The target is a Brassica ubiquitin-like protease family profile domain-containing protein, possibly just one domain of it.

Target sequence: MILWSVDVDRLYIPICVNQIHWISICVNLVNRTIDVFDCGGKKNNRVIEAFAVLIPRIVKAVQSPERKKDFNVKQYTVSYVPMRGLNMSGNDCGAYSLKFIECHLLGLDFSLVNDENIKEARHKIAFDLWEAANDAVLQSRMSTFKPPKRAPVKPVDLG

Starting minibinder sequence: QFRERREGDIEFPLPVIAESKDKSTVVVYPVLVSVDEDDGDVEARIVAEYRLERNRRETVRKVLAVLLLFILYLRENVPEGRPVNGVDLDLN

This is the structural model for those sequences.
């Protein structure tokens, strides 16, 4: 298994804020930073600030026991990538969040993704998803995945 | 049904893409995260690994497709409304 913070420098996570708006983040385990990719251009997201506190603790929790002993859990620094003039339709935040992860992984400029080409990107993403869903080898590998069941042992209380 | 009243004492999935240090490998990890509201203790369990060589653009597209499949699968198997969870992705 690949060890986070030893064999891995970066994590990419899509996040749905308030169940209506998708953004994505890049977590840099070396620099202890979180870069936020929000096509809406917003800053000071409370959900992301909570992730900045939570991420180091998640990284610690997946470490071997000997590495946990002195593991640094100080909050990560959040940085918002400047963005404007995107998602004028209001319906493409999911596609943007994934395309930003793709671009960042490939070292490509985020300006390559914009309202002029996002509809084509959505169609390509949908095709890739359909192709993966119909890939018998991939589906066999995914069937060994044991996700949590819907009814957890200890239900969360009303806030 | 009895529930704890404290914020953050929940179990939620976190689909993550990890990039290796030499950038040759990209891995999709479905992670289960649990936060104990009493002491803020965090448990996390990686429940699967889909490793792909990243030496081609098609590989990155496949990694994203696998991430989407995990998000959709997790939606069907995890209660909705978790505050720090990003599983509700609408691409249409």
């Amino acid at each position: 298994m690949i060890l986070w913070s030893v064999d891995v420098d970066r994590l990419y996570i899509p996040i749905c804020v308030n169940q209506i708006h998708w953004i994505s983040i890049c977590v840099n385990l070396v620099n202890r930073t979180i870069d936020v990719f929000d096509c809406g251009g917003k800053k000071n997201n409370r959900v992301i600030e909570a992730f900045a506190v939570l991420i180091p603790r998640i990284v610690k929790a997946v470490q071997s026991p000997e590495r946990k002993k002195d593991f640094n859990v100080k909050q990560y620094t959040v940085s918002y990538v400047p963005m404007r003039g995107l998602n004028m339709s209001g319906n493409d935040c999911g596609a943007y969040s994934l395309k930003f992860i793709e671009c960042h992984l490939l070292g490509l400029d985020f300006s390559l993704v914009n309202d002029e080409n996002i509809k084509e990107a959505r169609h390509k993403i949908a095709f890739d998803l359909w192709e993966a869903a119909n890939d018998a080898v991939l589906q066999s590998r995914m069937s060994t995945f044991k996700p949590p069941k819907r009814a957890p042992v200890k239900p969360v209380d009303l806030g | 049904q009895f529930r704890e009243r404290r914020e953050g004492d929940i179990e939620f999935p976190l689909p993550v893409i990890a990039e290796s240090k030499d950038k040759s490998t990209v891995v999709v990890y479905p992670v289960l995260v649990s936060v104990d509201e009493d002491d803020g203790d965090v448990e996390a369990r990686i429940v699967a690994e889909y490793r792909l060589e990243r030496n081609r653009r098609e590989t990155v597209r496949k990694v994203l497709a696998v991430l989407l499949l995990f998000i959709l699968y997790l939606r069907e198997n995890v209660p909705e409304g978790r505050p720090v969870n990003g599983v509700d992705l609408d691409l249409n």

Every effect described here rests on a prediction of the interface, so structures and outcomes alike are computed, not measured.

Q: The first step changes binder K to R at position 21 and E to D at position 43. Loop residue K21 contacts target V6 through D9, forming a salt bridge with D9; strand residue E43 grazes target A61. Does this bring stronger predicted binding?

A: No, it matches the starting design, which remains the working design. R21 keeps the bridge and adds hydrogen bonds to the target's S5 and V6 backbone. Both replacements preserve charge, which may explain the tie.

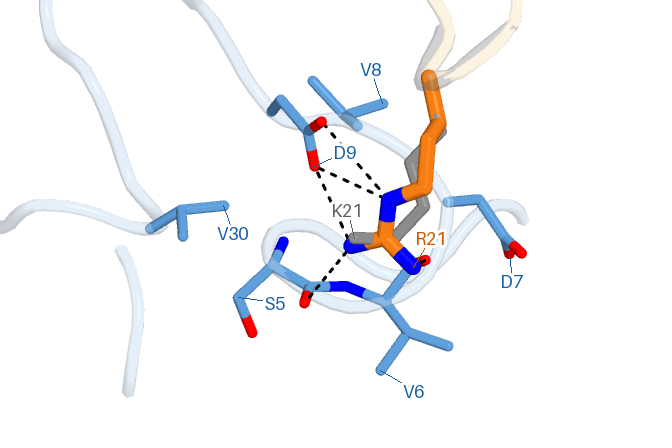
K to R at binder position 21 beside target S5 through D9, with the old side chain gray, the new one orange and target residues blue. In every panel, a dashed line is a polar contact in that particular model; only those that persist from model to model count as bonds in the text.

Q: Take Y to E at position 29, V to M at 42 and Y to H at 73. These residues rest on target W4, the L54/R57/I58 patch and F145, respectively. Would ordering this variant give me a better predicted binder?

A: No, an equivalent one. The binder shifts: E29 hydrogen-bonds to target W4, M42 keeps only target I58, and H73 meets target M142. New contacts may offset lost ones.

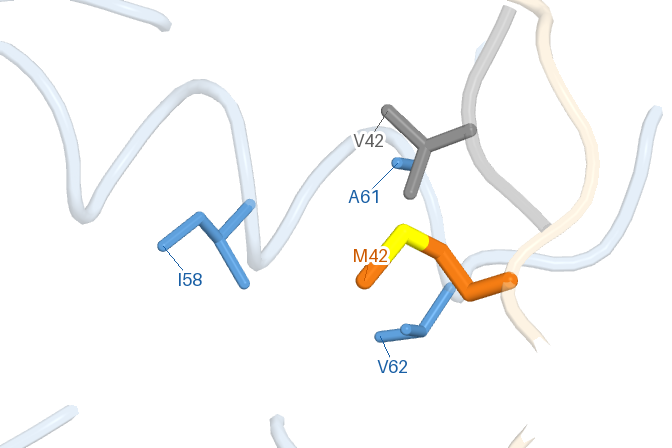
V to M at position 42 near target I58, A61 and V62, with the old binder overlaid on the new pose.

Q: Consider L to Y at position 74 and D to T at 88. The helix's L74 lies against target F145, while loop residue D88 has no lasting contact. Is this variant predicted to bind more strongly?

A: No, about equally. Y74 only brushes target F145, and T88 skims target C16, Q19 and W22. An aromatic ring at 74 seems to offer no extra packing.

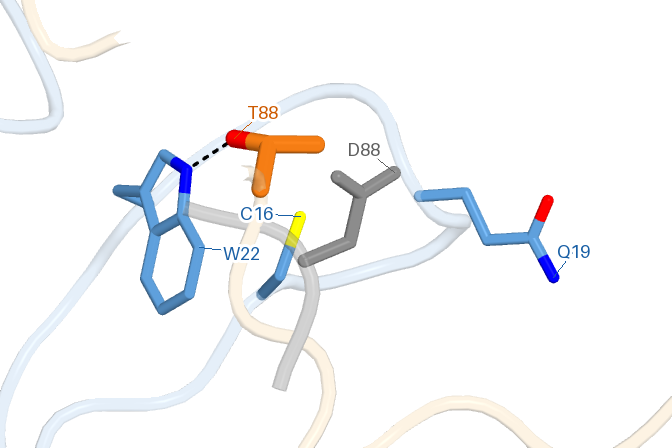
D to T at position 88 near target C16, Q19 and W22.

Q: Next come I to R at position 46 and R to W at 54. Strand residue I46 touches target W4 and V62; loop residue R54 has no regular partner. Does the modelled variant hold on as well as before?

A: Yes, just as well. R46 retains target W4 and hydrogen-bonds to target I2's backbone, while W54 covers target L105 and L106. Binder R57 loses its salt bridge to target E102, so gains and losses may cancel.

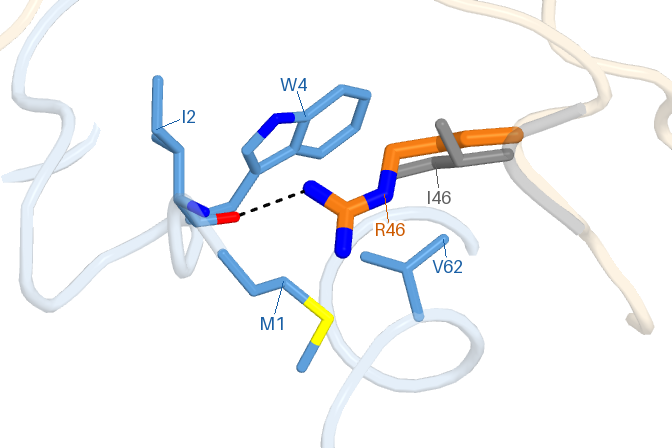
I to R at position 46 among target M1, I2, W4 and V62.

Q: Try F to Y at position 2, F to S at 12 and I to L at 17. F2 makes no consistent contact, F12 touches target L54, and I17 pairs backbones with target Y12. What is the predicted binding outcome?

A: No meaningful shift. Y2 and S12 stay free of the target, suggesting the ring at 12 is dispensable. L17 keeps the pairing, which needs no particular side chain, and reaches target L105.

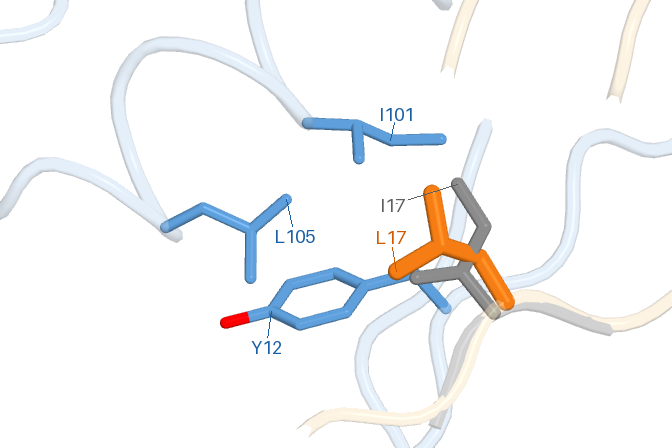
I to L at position 17 beside target Y12, I101 and L105.

Q: This step combines P to V at position 15, K to R at 21 and R to G at 54. Strand residue P15 grazes target Y12 through P14, K21 bridges to target D9, and R54 lacks a partner. Does stronger predicted binding result?

A: Yes, much stronger, and this becomes the working design. V15 still makes only faint contact, R21 keeps its bridge, and G54 stays free. The binder resettles: its N85 pairs backbones with target C16 and touches W22, while its R56 hydrogen-bonds to target L105's backbone.

Valine suits a strand better than proline, and glycine may ease the turn before the helix. R21 gave no gain in the first step, which points toward those two, but no replacement is isolated.

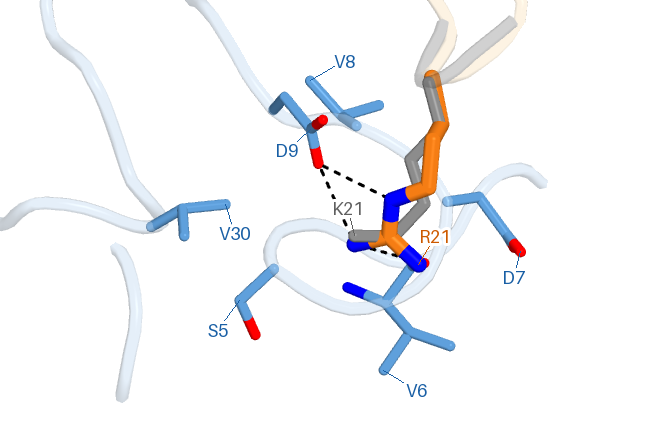
K to R at position 21 alongside target S5 through D9.

Q: Take R to P at position 5 and P to V at 30. Loop residue R5 has no stable contact, and P30, in the second strand, rests on target F145. Would ordering this give me a better predicted binder?

A: Yes, a better one, and both replacements carry forward. P5 brushes target R150, and V30 keeps target F145. The contacts explain little; valine may regularize the strand, or proline may stiffen the loop.

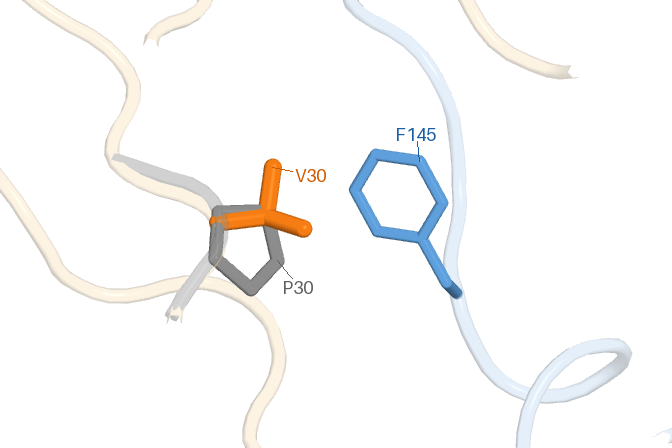
P to V at position 30 against target F145.

Q: Consider three strand replacements: S to L at position 20, V to W at 33 and Y to M at 50. S20 skims target I2 and D7, V33 touches target I58, and Y50 meets target L138 and R141. Is this variant a stronger predicted binder?

A: No, it is equivalent. L20 settles against target I2, W33 adds target L54, and M50 adds target M142. Extra hydrophobic contact apparently does not guarantee a gain.

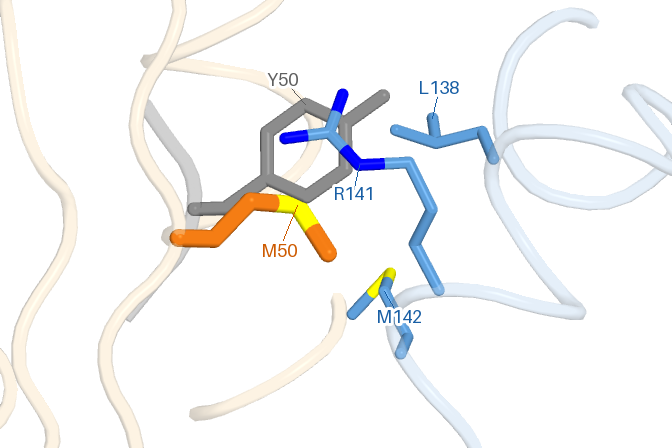
Y to M at position 50 beside target L138, R141 and M142.

Q: Now try V to D at position 30 and D to A at 88. V30 lies on target F145, and in the working design D88 forms a salt bridge with target R46. Is the variant expected to hold on as well?

A: No, less well. D30 bridges to target R141, but A88 loses contact, and the binder shifts, breaking its E19 backbone bond to target R10. Aspartate favors neither strands nor aromatic neighbors; that or the lost bridge could be responsible.

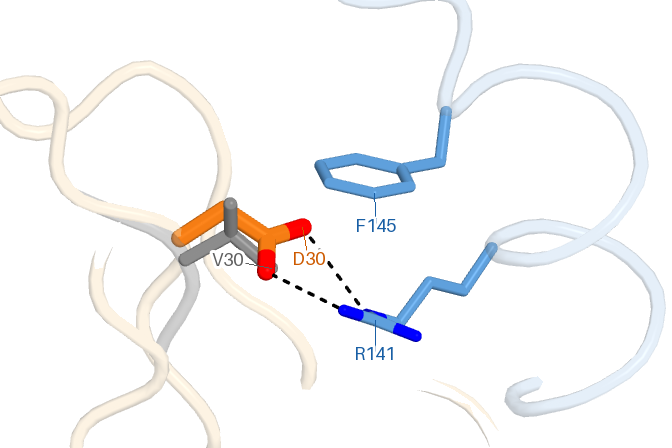
V to D at position 30 near target R141 and F145.

Q: This step makes D to E at position 9, Y to P at 29 and D to N at 88. Binder D9 has no regular partner, Y29 touches target W4, and D88 bridges to target R46. What happens to computed binding?

A: It drops. E9 stays free, P29 still touches target W4, and N88 trades the bridge for hydrogen bonds to target Q19. Proline may disturb the strand, and the lost charge may also matter.

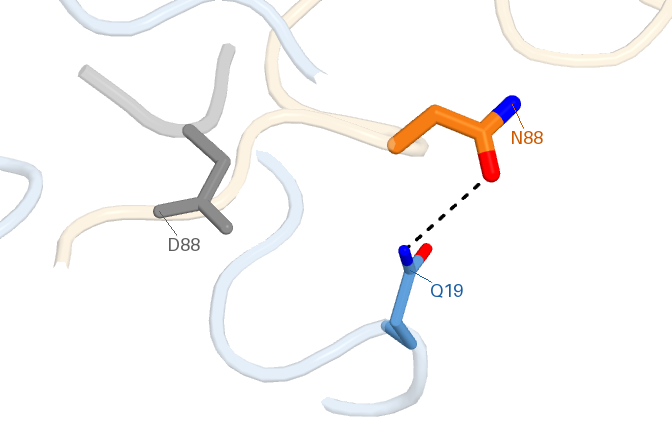
D to N at position 88 near target Q19, with the old binder overlaid on the new pose.

Q: Take V to M at position 16, L to Q at 32 and R to I at 82. V16 contacts target W4 and I13, L32 meets target P148, and R82 hydrogen-bonds to target R150's backbone. Do these strengthen predicted binding?

A: No, it matches the working design. The longer M16 adds target L11, Q32 keeps target P148, and I82 lies along target R150 through P152. That packing may compensate for the lost hydrogen bond.

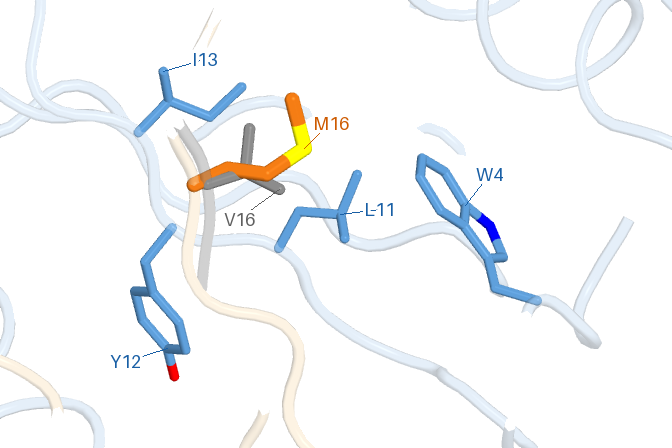
V to M at position 16 beside target W4, L11, Y12 and I13.

Q: Consider V to L at position 42, A to L at 44 and L to D at 67. Strand residues V42 and A44 touch target I58, V42 also reaches R57, and the helix's L67 meets target P14. Would ordering this give me a better predicted binder?

A: No, a worse one. L42 spreads over target I58, A61 and V62. L44 meets target W4, which binder V16 and I46 no longer touch, and D67 sits against target P14. Crowding or a charge in nonpolar surroundings could each explain the decline.

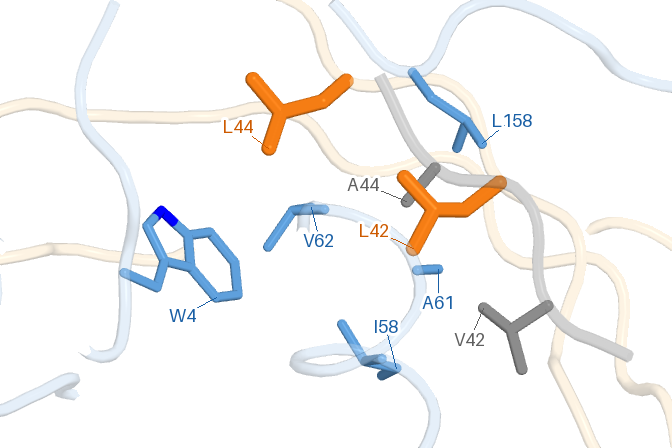
V to L at 42 and A to L at 44 near target W4, I58, A61 and V62, with the old binder overlaid on the new pose.

Q: Try L to V at position 14 and R to F at 21. L14 contacts target I13 and F51; R21 bridges to target D9 and bonds to the V6 and D7 backbone. Is this variant stronger in the prediction?

A: No, equivalent. V14 keeps only target F51. F21 retains the backbone bond to target D7 and lies against target V6, D9 and V30, so the salt bridge appears replaceable.

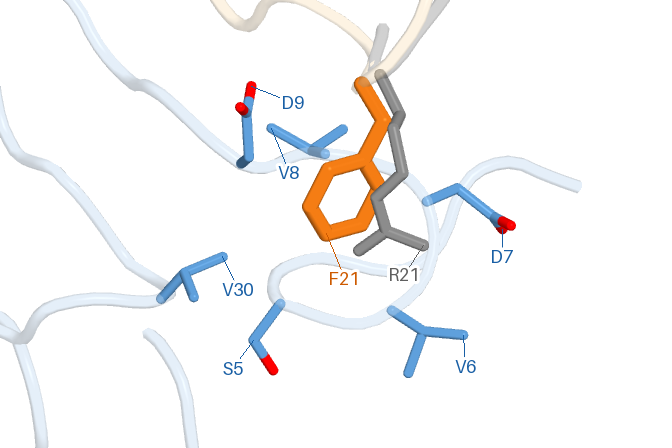
R to F at position 21 near target S5 through D9 and V30.

Q: Next are L to Y at position 32 and R to I at 56. L32 touches target P148, and the helix's R56 hydrogen-bonds to target L105's backbone. Does the modelled variant hold on as well?

A: Yes, just as well. Y32 keeps target P148, as glutamine did, suggesting a tolerant position. I56 exchanges the hydrogen bond for nonpolar contact with target L106.

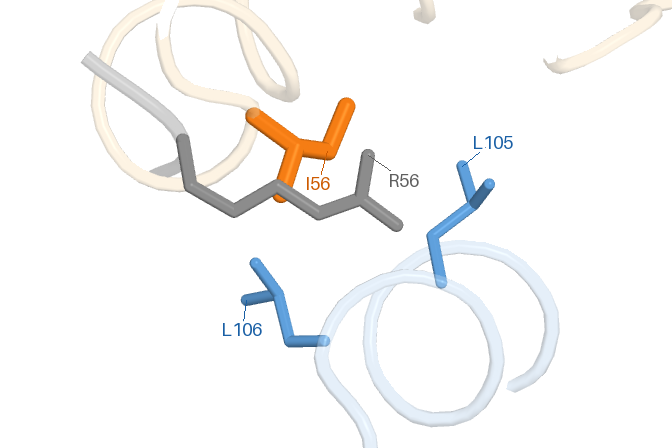
R to I at position 56 beside target L105 and L106.

Q: Take F to A at position 12, Y to R at 29 and N to S at 85. F12 grazes target L54, and Y29 touches target W4. Loop residue N85 hydrogen-bonds to target P14 and C16 and rests on W22. What is the predicted outcome?

A: A reduction. R29 keeps target W4 and bonds to target I2's backbone, while A12 and S85 lose contact. Earlier variants tolerated replacements at 12 and 29, so losing N85's bonds is the likeliest cause.

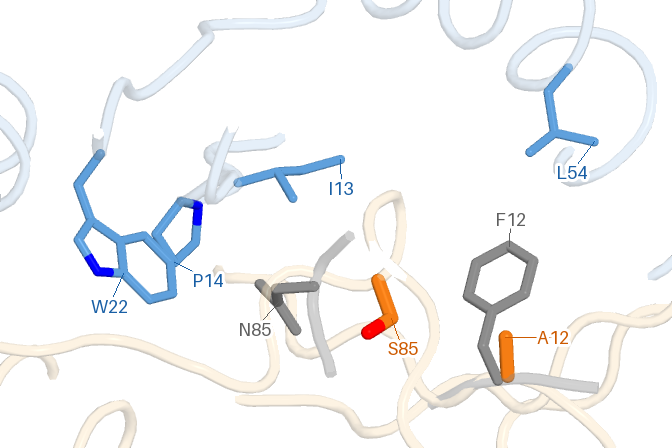
N to S at 85 and F to A at 12, with target I13, P14, W22 and L54.

Q: Consider R to G at position 56, V to I at 84 and V to W at 87. R56 bonds to target L105, while loop residues V84 and V87 skim target W22 and touch F51, respectively. Does stronger predicted binding follow?

A: No, it stays level. G56 brushes target L106, I84 loses contact, and W87 lies against target C16 and W22. Again, R56's hydrogen bond looks dispensable.

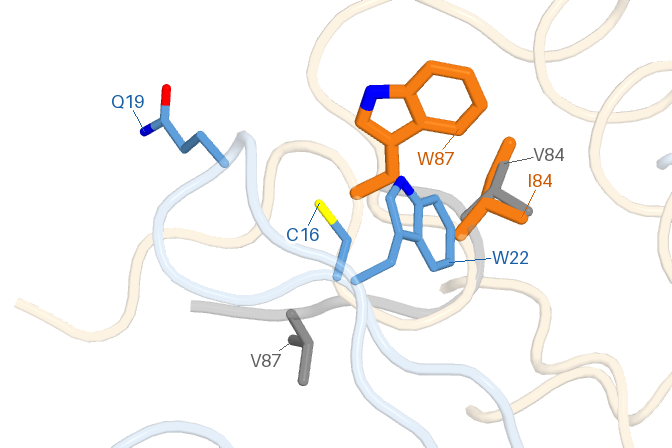
V to W at 87 and V to I at 84 near target C16, Q19 and W22, with the old binder overlaid on the new pose.

Q: Try P to L at position 5, L to Q at 69 and N to D at 85. P5 brushes target R150, the helix's L69 nestles among target L129, A132, A133 and M142, and N85 bonds to target P14 and C16. Would ordering this give me a better predicted binder?

A: No, a worse one. L5 loses contact, and Q69 hydrogen-bonds to target Q139 but leaves both alanines. D85 merely grazes target C16; aspartate lacks asparagine's side-chain hydrogen-bond donor. That loss or the polar group in a hydrophobic pocket may be responsible.

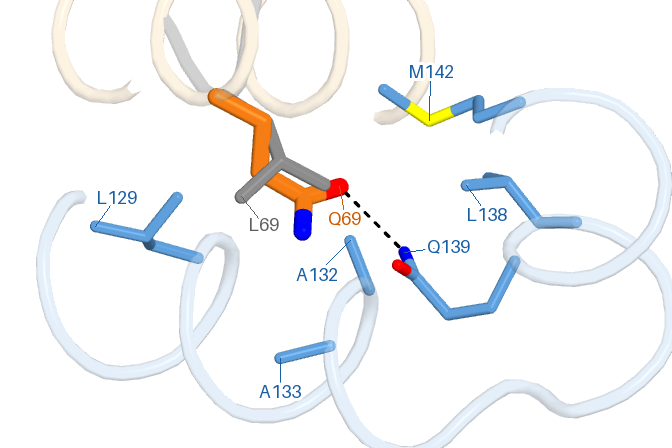
L to Q at position 69 among target L129, A132, A133, Q139 and M142.

Q: Take E to N at position 49, V to A at 84 and D to E at 90. E49 skims target R141, V84 skims target W22, and D90 has no lasting partner. Is this variant predicted to bind more strongly?

A: No, about equally. N49 and A84 lose contact, and E90 brushes target R46. These positions probably contribute little.

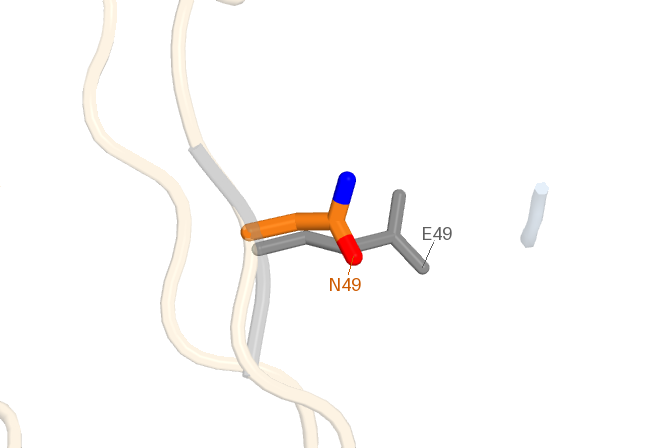
E to N at position 49, with no target residue close enough to draw.

The best design is predicted to bind far better than the start, with a confidently modelled interface. It carries R to P at position 5, P to V at 15, K to R at 21, P to V at 30 and R to G at 54.

Final sequence: QFREPREGDIEFPLVVIAESRDKSTVVVYVVLVSVDEDDGDVEARIVAEYRLEGNRRETVRKVLAVLLLFILYLRENVPEGRPVNGVDLDLN

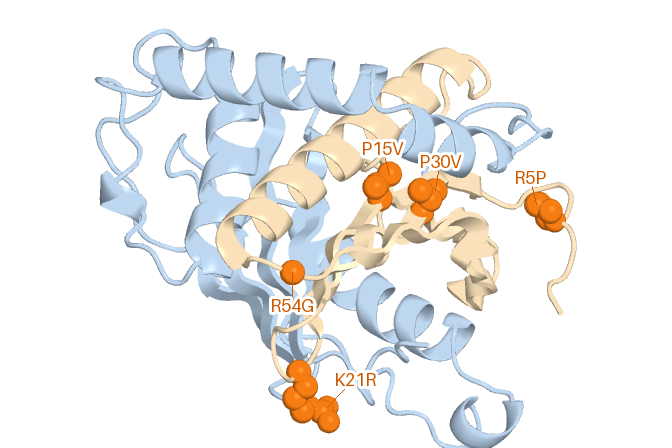
The final complex, with the target pale blue, the binder pale orange and side chains differing from the start as orange spheres.

For this target, the predictions favor a binder strand whose positions 17, 19 and 21 pair backbones with target Y12, R10 and D7. Nonpolar side chains at binder 14, 16, 31, 42 and 46 cover target W4, I13, F51 and I58. The binder's helix supplies a hydrophobic face: V60 and L64 near target I101 through L106, L67 on target P14, L68 and L69 around target L129, and F70, Y73 and L74 on target F145.

The favored design also has valines at strand positions 15 and 30, glycine at 54, asparagine at 85 bonding to target P14 and C16, and aspartate at 88 facing target R46. Binder positions 12, 32, 56 and 84 appear permissive.

The predictions argue against proline within the strands, extra bulk at 44, polar or charged groups at 30, 67 and 69, and giving up the bonds at 85 and 88. Because every step combines replacements, each of these preferences is an inference.